Researcher: The target is Immunity protein 10: MTDHHTYGTSTHTADELVRLVSDHLGLVFTERDSDYRGVYHLASSSNGRIEIQPNPIPGDDGEDDLYAPEHLAAQVLLLTTTPTPDPALHARLGSLEGLIHLNHETV

The starting minibinder is: SEKLQRLMQKILNDERKEVEESLEAAEAAGESVDEALAKLASLDSLAAAVSAGMSVDEFIREFARRLGAPDAYHDLQHLRRLQ

Predicted complex (target, then binder):
């Protein structure tokens, strides 16, 4: 069953979070540009993916929308998708200061 | 609504880019392109259905069923919260 987590930060910029997670987990992030999400960063492997997503995304009328409007305090989100639950990953992510776990769903 | 239709089309555009990258990779590796071509046909069909008024709930179900794209989960959750 595919496992999804959402983390958020109010104390790191997207670039700072990319560096922090890249160094901590030994991952390489690539910048992506989406019409829907704006610019975000992706680290992908056979074990799953981690995305670092600014909460503000492009709006229609010059007004920014939020990617996770239910998490207003988060300026940047960290989103995980793994093919099965990965407790070791989430123990490592949970040790990062300023990164708050917000949601978990298995589908 | 017009905003929800535009957002559904944007999700489809992002997935099309991913499938086109997979198609190019399969061609370069000499691997079968059949799966990528089927996904492109499904994306065309979904784009037409969205233009014809497909609901968000139906879009989420059909997107997941036809494309299997677990990587779009967070986009679909965002879309669901907006309706």
């Amino acid at each position: 069953m595919t496992d999804h987590h959402t983390y958020g930060t109010s104390t790191h910029t997207a670039d700072e979070l990319v560096r922090l997670v890249s160094d901590h987990l030994g991952l390489v992030f690539t910048e992506r540009d989406s019409d829907y999400r704006g610019v975000y960063h992706l680290a992908s492997s056979s074990n799953g993916r981690i995305e670092i997503q600014p909460n503000p995304i492009p709006g229609d009328d010059g007004e920014d929308d939020l990617y996770a409007p239910e998490h207003l305090a988060a300026q940047v989100l960290l989103l995980t998708t793994t093919p099965t639950p990965d407790p070791a990953l989430h123990a490592r992510l949970g040790s990062l200061e300023g990164l708050i776990h917000l949601n978990h769903e298995t589908v | 609504s017009e905003k929800l239709q535009r957002l559904m089309q944007k999700i489809l555009n992002d997935e099309r880019k991913e499938v086109e990258e997979s198609l190019e990779a399969a061609e370069a590796a000499g691997e079968s392109v059949d799966e990528a071509l089927a996904k492109l046909a499904s994306l065309d069909s979904l784009a037409a259905a969205v233009s014809a008024g497909m609901s968000v709930d139906e879009f989420i179900r059909e997107f997941a069923r036809r494309l299997g794209a677990p990587d779009a989960y967070h986009d679909l959750q965002h879309l669901r919260r907006l309706q």

Modeller: All structures and effects on binding here are computed predictions, not measurements.

Researcher: Does the K10→Y design hold onto the target as well as the starting one?

Modeller: No, it is predicted to hold on less well. Tyrosine on helix 1 rests against target D35 and Y36, as lysine does. New contacts form elsewhere, but binder H78 loses its hydrogen bonds to target Y36 and the L66 backbone, which may explain the decline. The starting design remains the current lead.

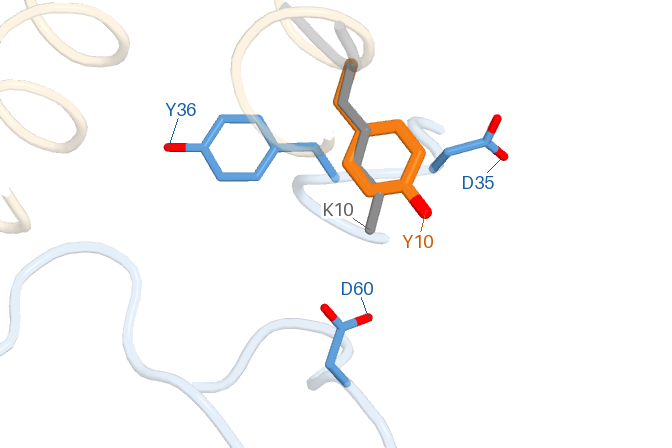
K10→Y, with the old side chain gray, the new one orange, and target D35, Y36 and D60 blue. These views use one predicted model apiece and draw its polar contacts as dashes; the text counts only contacts that most of the models share.

Researcher: Would you class R81→Q as affinity-enhancing, affinity-reducing or neutral?

Modeller: Affinity-reducing, by prediction. Arginine on helix 4 forms a salt bridge with target E70, whereas neutral glutamine only grazes P69 and E70. The binder also shifts, losing contacts through its D71 and Y73, so the missing bridge need not be the cause.

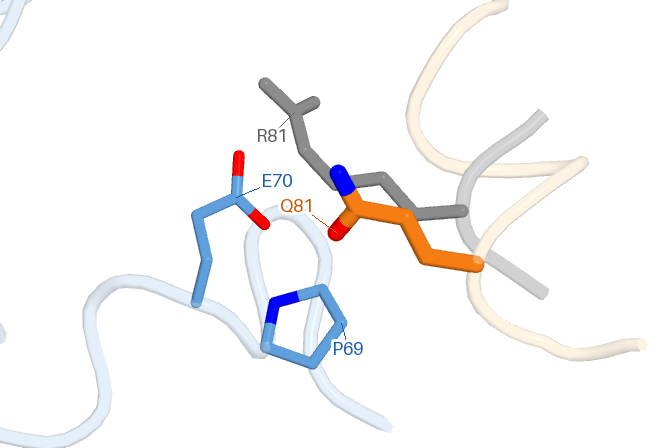
R81→Q beside target P69 and E70.

Researcher: Is L82→Q harmful or helpful to the complex?

Modeller: Helpful in the predictions, so this becomes the current lead. Neither leucine nor the more polar glutamine, near the end of helix 4, keeps a steady contact with the target, and binder K3 loses its salt bridge to target D65. The contacts don't explain the gain.

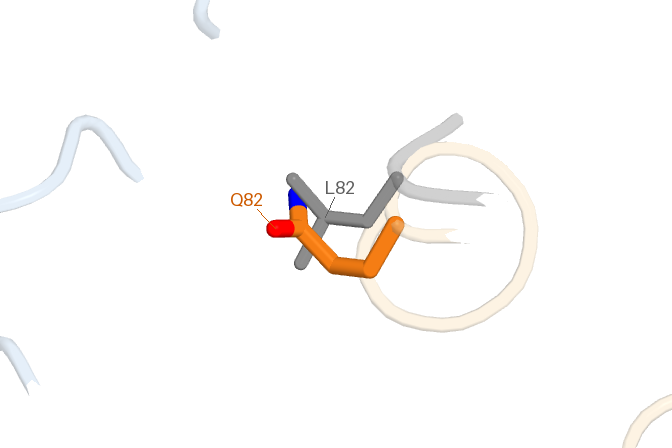
L82→Q, with no target residue close enough to draw.

Researcher: Suppose L79→H were introduced into the binder. What would happen to binding?

Modeller: It is predicted to weaken greatly. This helix 4 leucine hydrogen-bonds to target Y36 through its backbone; with histidine, the binder cannot be placed reliably. Since the bond doesn't involve the side chain, leucine may matter by positioning the helix.

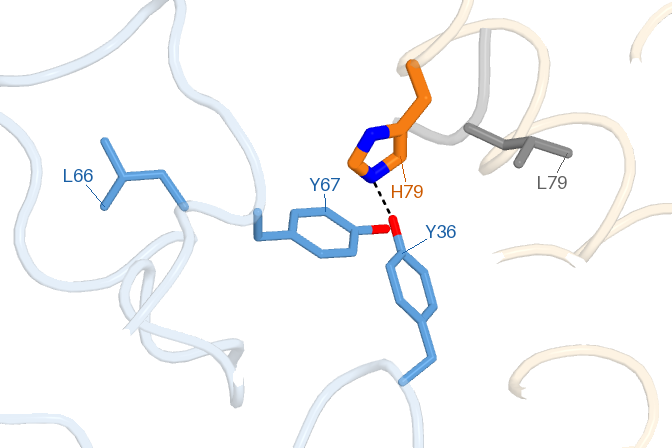
L79→H with target Y36, L66 and Y67.

Researcher: Does the E18→Q design hold on as well as the current lead?

Modeller: No, its modelled hold is weaker. Glutamate on helix 1 pairs with positively charged target R32, while glutamine only brushes R32 and R49. Binder H78 and L79 also lose their hydrogen bonds to target Y36, suggesting the charge pair helps seat the wider interface.

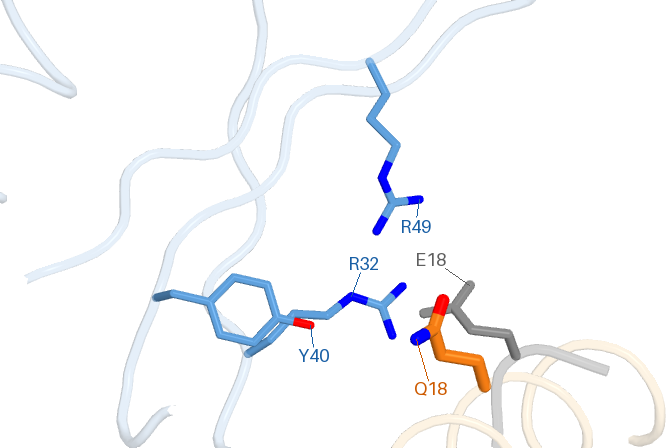
E18→Q near target R32, Y40 and R49.

Researcher: How would you classify H78→L?

Modeller: As strongly affinity-reducing in the predictions. Histidine on helix 4 nestles against target Y36, I57 and Y67, hydrogen-bonding to Y36 and the L66 backbone. Leucine's side chain cannot make those bonds, which may be why no dependable binding arrangement emerges.

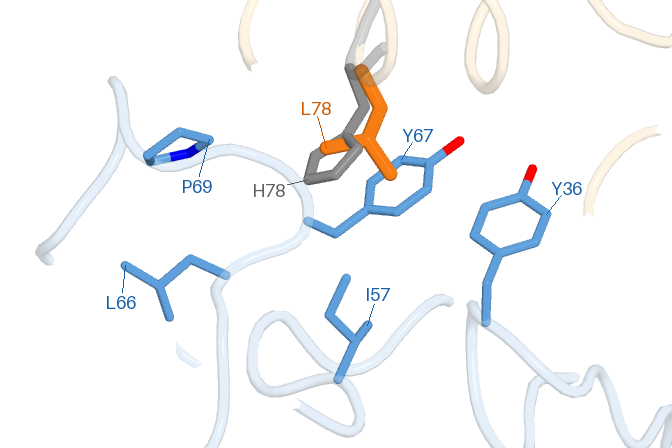
H78→L among target Y36, I57, L66 and Y67.

Researcher: Does binder L79→F help or harm the complex?

Modeller: It is predicted to do considerable harm. The backbone hydrogen bond to target Y36 gives way to a glancing contact, although binder K3 regains target D65. Both histidine and phenylalanine fare badly, so a flat ring may fit here less well than branched leucine.

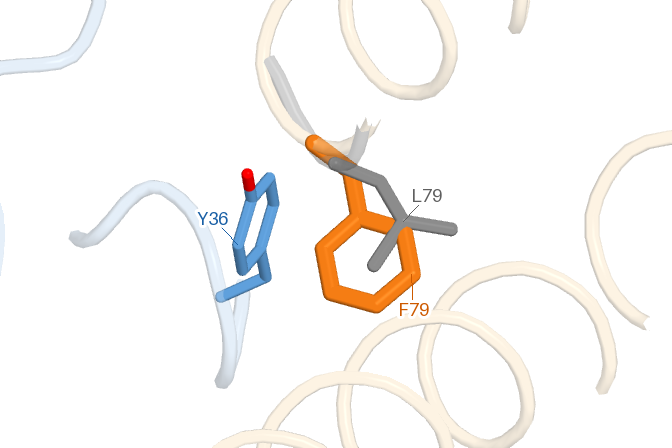
L79→F beside target Y36.

Researcher: What would happen with Q77→R?

Modeller: Binding is expected to weaken sharply. Glutamine on helix 4 skims target E105; arginine instead skims target T6, Y67, E70 and L79. The binder shifts, its D71 losing packing against target R49 and its Y73 losing contacts with target H4 and E105. The long, charged side chain may unseat this helix.

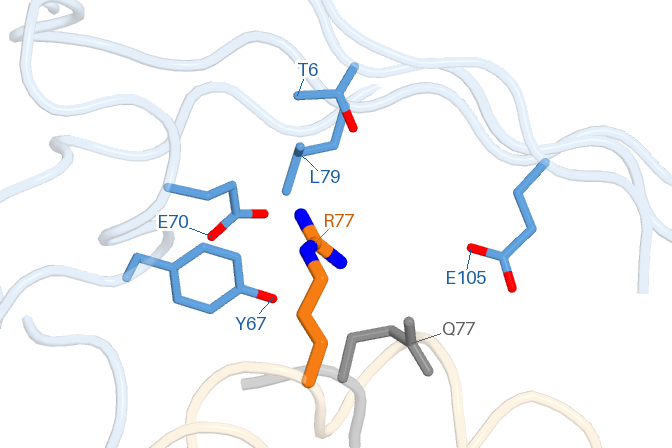
Q77→R with target T6, Y67, E70, L79 and E105.

Researcher: With D14→L and H78→M together, does the binder hold on as well?

Modeller: No, its predicted hold is far weaker. On helix 1, leucine trades aspartate's hydrogen bond to target S34 for packing against Y36 and R37. Methionine still touches target Y36 and Y67 but lacks histidine's hydrogen bonds. Lost polar contacts are a plausible cause, though this design cannot separate the edits.

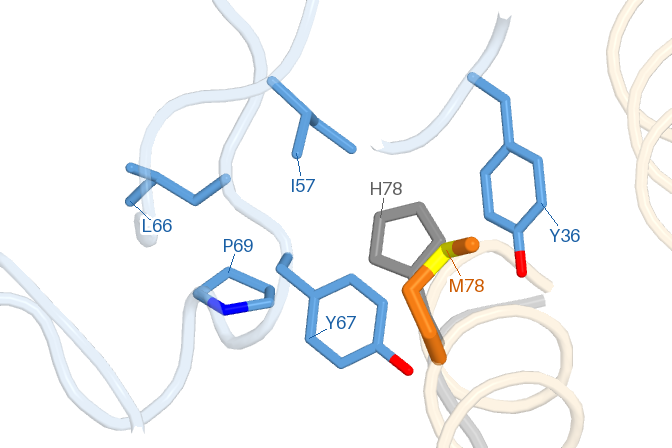
H78→M amid target Y36, I57, L66 and Y67.

Researcher: Is E21→Q affinity-enhancing, affinity-reducing or neutral?

Modeller: Neutral, as modelled, so the current lead stays. This helix 1 position loses its salt bridge to target R32, while binder K3 regains target D65. Binder E18 still pairs with that arginine, perhaps making E21 dispensable.

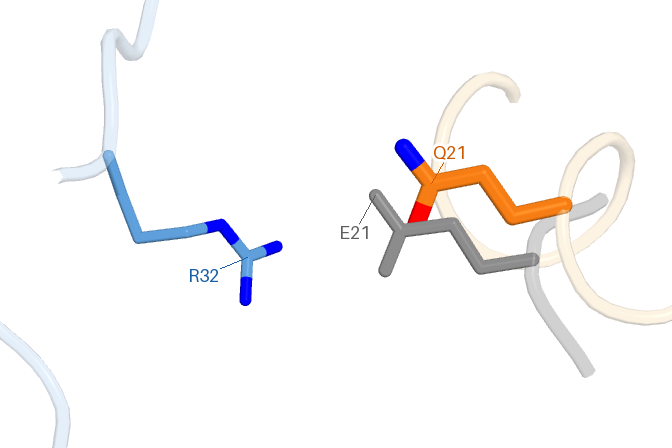
E21→Q near target R32.

Researcher: Are R6→H and H78→V together harmful or helpful?

Modeller: Very harmful, by prediction. Position 6 on helix 1 loses its salt bridge to target D60. The small, nonpolar valine keeps only target Y67 among histidine's partners, and binder L79 loses its bond to target Y36. Either edit could contribute.

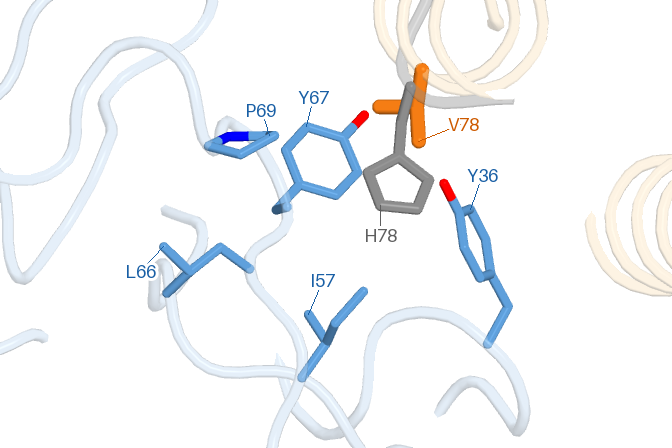
H78→V with target Y36, I57, L66 and Y67.

Researcher: Suppose L7→G and Y73→W were introduced together. What would binding do?

Modeller: It is predicted to improve, and both edits enter the current lead. Glycine on helix 1 gives up most of leucine's contact with target Y36. On helix 4, tryptophan loses tyrosine's hydrogen bond to target E105 but covers V107 as well as H4 and E105. Binder K3, K10 and K17 gain salt bridges to target D65, D60 and D35, respectively. The larger ring may suit those strands, but neither edit can be credited alone.

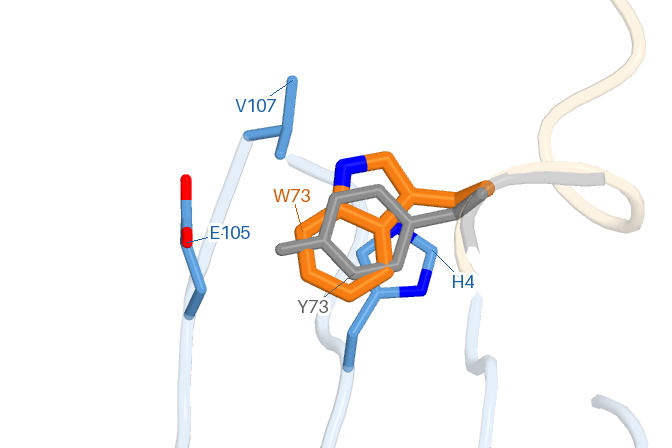
Y73→W beside target H4, E105 and V107.

Researcher: Does the Q77→M design hold on as well as that one?

Modeller: Yes, about as well in the predictions, and the current lead is unchanged. Glutamine now has no stable target contact, and methionine merely brushes target E105. A long side chain thus seems tolerable, pointing to arginine's charge or bulky tip as the earlier problem.

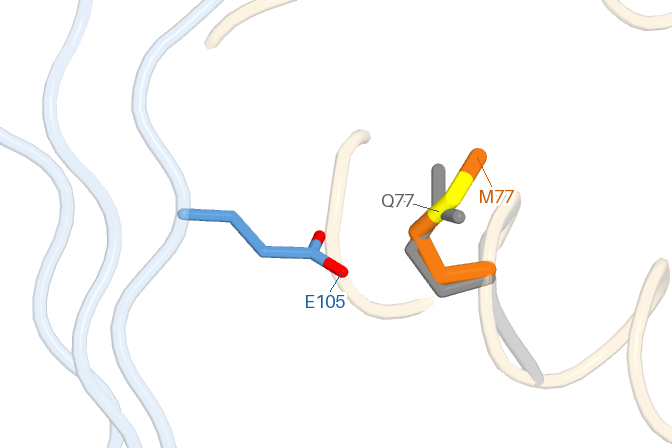
Q77→M near target E105.

Researcher: How would you classify H78→M alone?

Modeller: Strongly affinity-reducing, as computed. Packing against target Y36 and Y67 survives, but the hydrogen bonds to Y36 and the L66 backbone disappear. With the edit isolated, this suggests that nonpolar packing cannot replace histidine's hydrogen-bonding ring, consistent with leucine and valine.

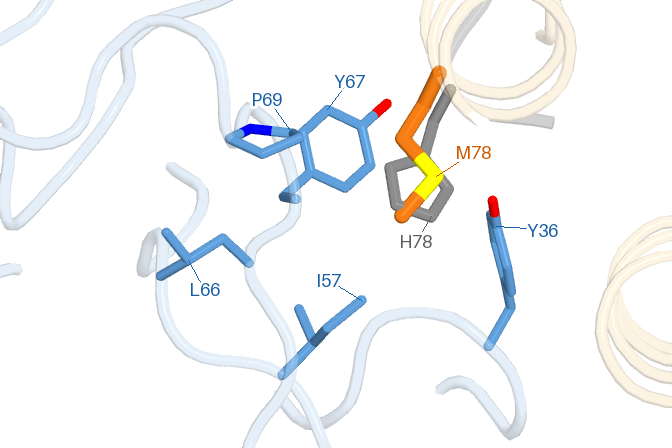
H78→M with target Y36, L66 and Y67.

Researcher: Is A64→M harmful or helpful?

Modeller: Helpful, by prediction, so it joins the current lead. Neither alanine nor the larger methionine on helix 3 steadily touches the target. Binder D14 gains packing against target D35, while binder H74 loses a hydrogen bond to the target's T80 backbone. These contacts offer no clear explanation.

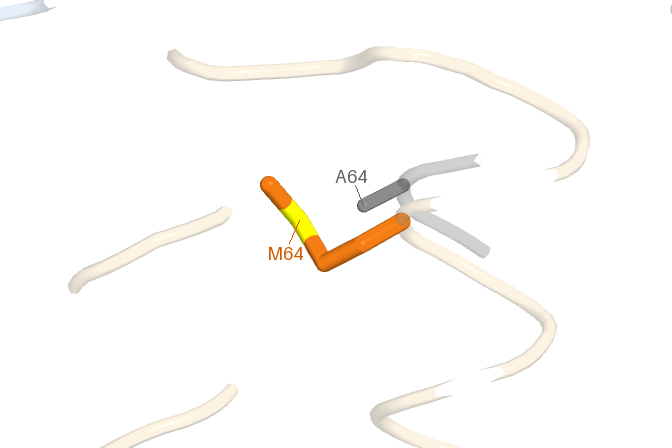
A64→M, with no target residue near enough to show.

Researcher: What would R81→E do to binding?

Modeller: Little change is predicted, and the edit is not kept. Reversing the charge removes the salt bridge to target E70, with other contacts intact. That bridge appears dispensable here, so the earlier loss with glutamine may reflect the accompanying shift of the binder.

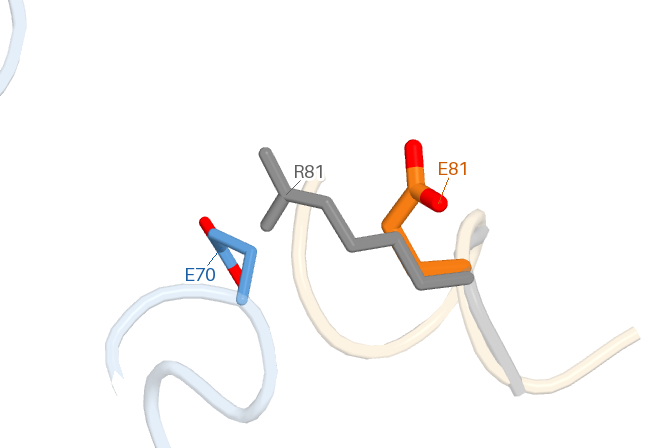
R81→E near target E70.

Researcher: Does a design with D14→I and E21→R hold on as well as before?

Modeller: No, it is predicted to hold far less well. Aspartate hydrogen-bonds to target S34 and the D35 and Y36 backbones, whereas isoleucine hardly reaches that loop. Arginine at 21 loses the pairing with target R32 and might repel it. Binder N13 and K17 also lose their bonds to target D35. The edits' separate effects are unresolved.

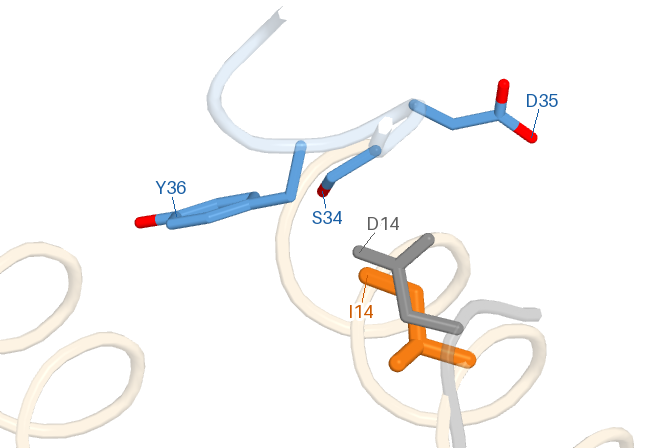
D14→I beside target S34, D35 and Y36.

Researcher: Which design is best overall?

Modeller: The one carrying L7→G, A64→M, Y73→W and L82→Q, predicted to bind far better than the start, with a confidently modelled interface: SEKLQRGMQKILNDERKEVEESLEAAEAAGESVDEALAKLASLDSLAAAVSAGMSVDEFIREFMRRLGAPDAWHDLQHLRRQQ

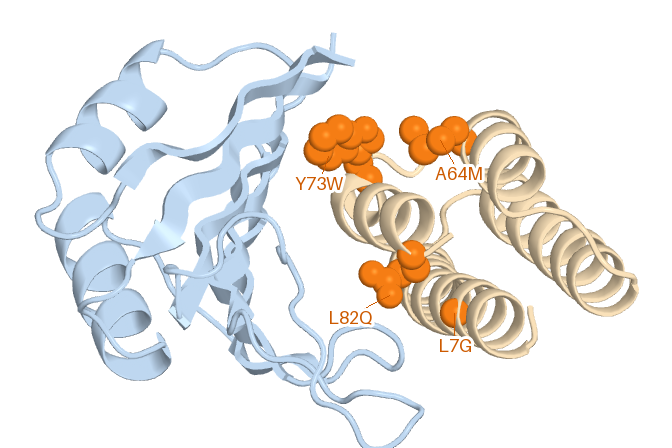
The final complex, with the target pale blue, the binder pale orange and changed side chains as orange spheres.

Researcher: What does this target want from a binder?

Modeller: The predictions favor helices 1 and 4 gathered around target Y36 and Y67. The clearest preferences in the binder are histidine at 78, which both packs and hydrogen-bonds, leucine at 79, glutamate at 18 facing target R32, and lysine over tyrosine at 10. Hydrogen-bonding aspartate at 14 and tryptophan at 73, alongside glycine at 7, are supported only by paired edits. Binder D71, H74 and D75 also carry contacts but are untested. Away from the interface, binder M64 and Q82 are favored for unclear reasons.

The salt bridges from binder positions 21 and 81 look optional. The predictions argue against rings at 79, nonpolar replacements at 78 and possibly 14, arginine at 77, and glutamine at 81.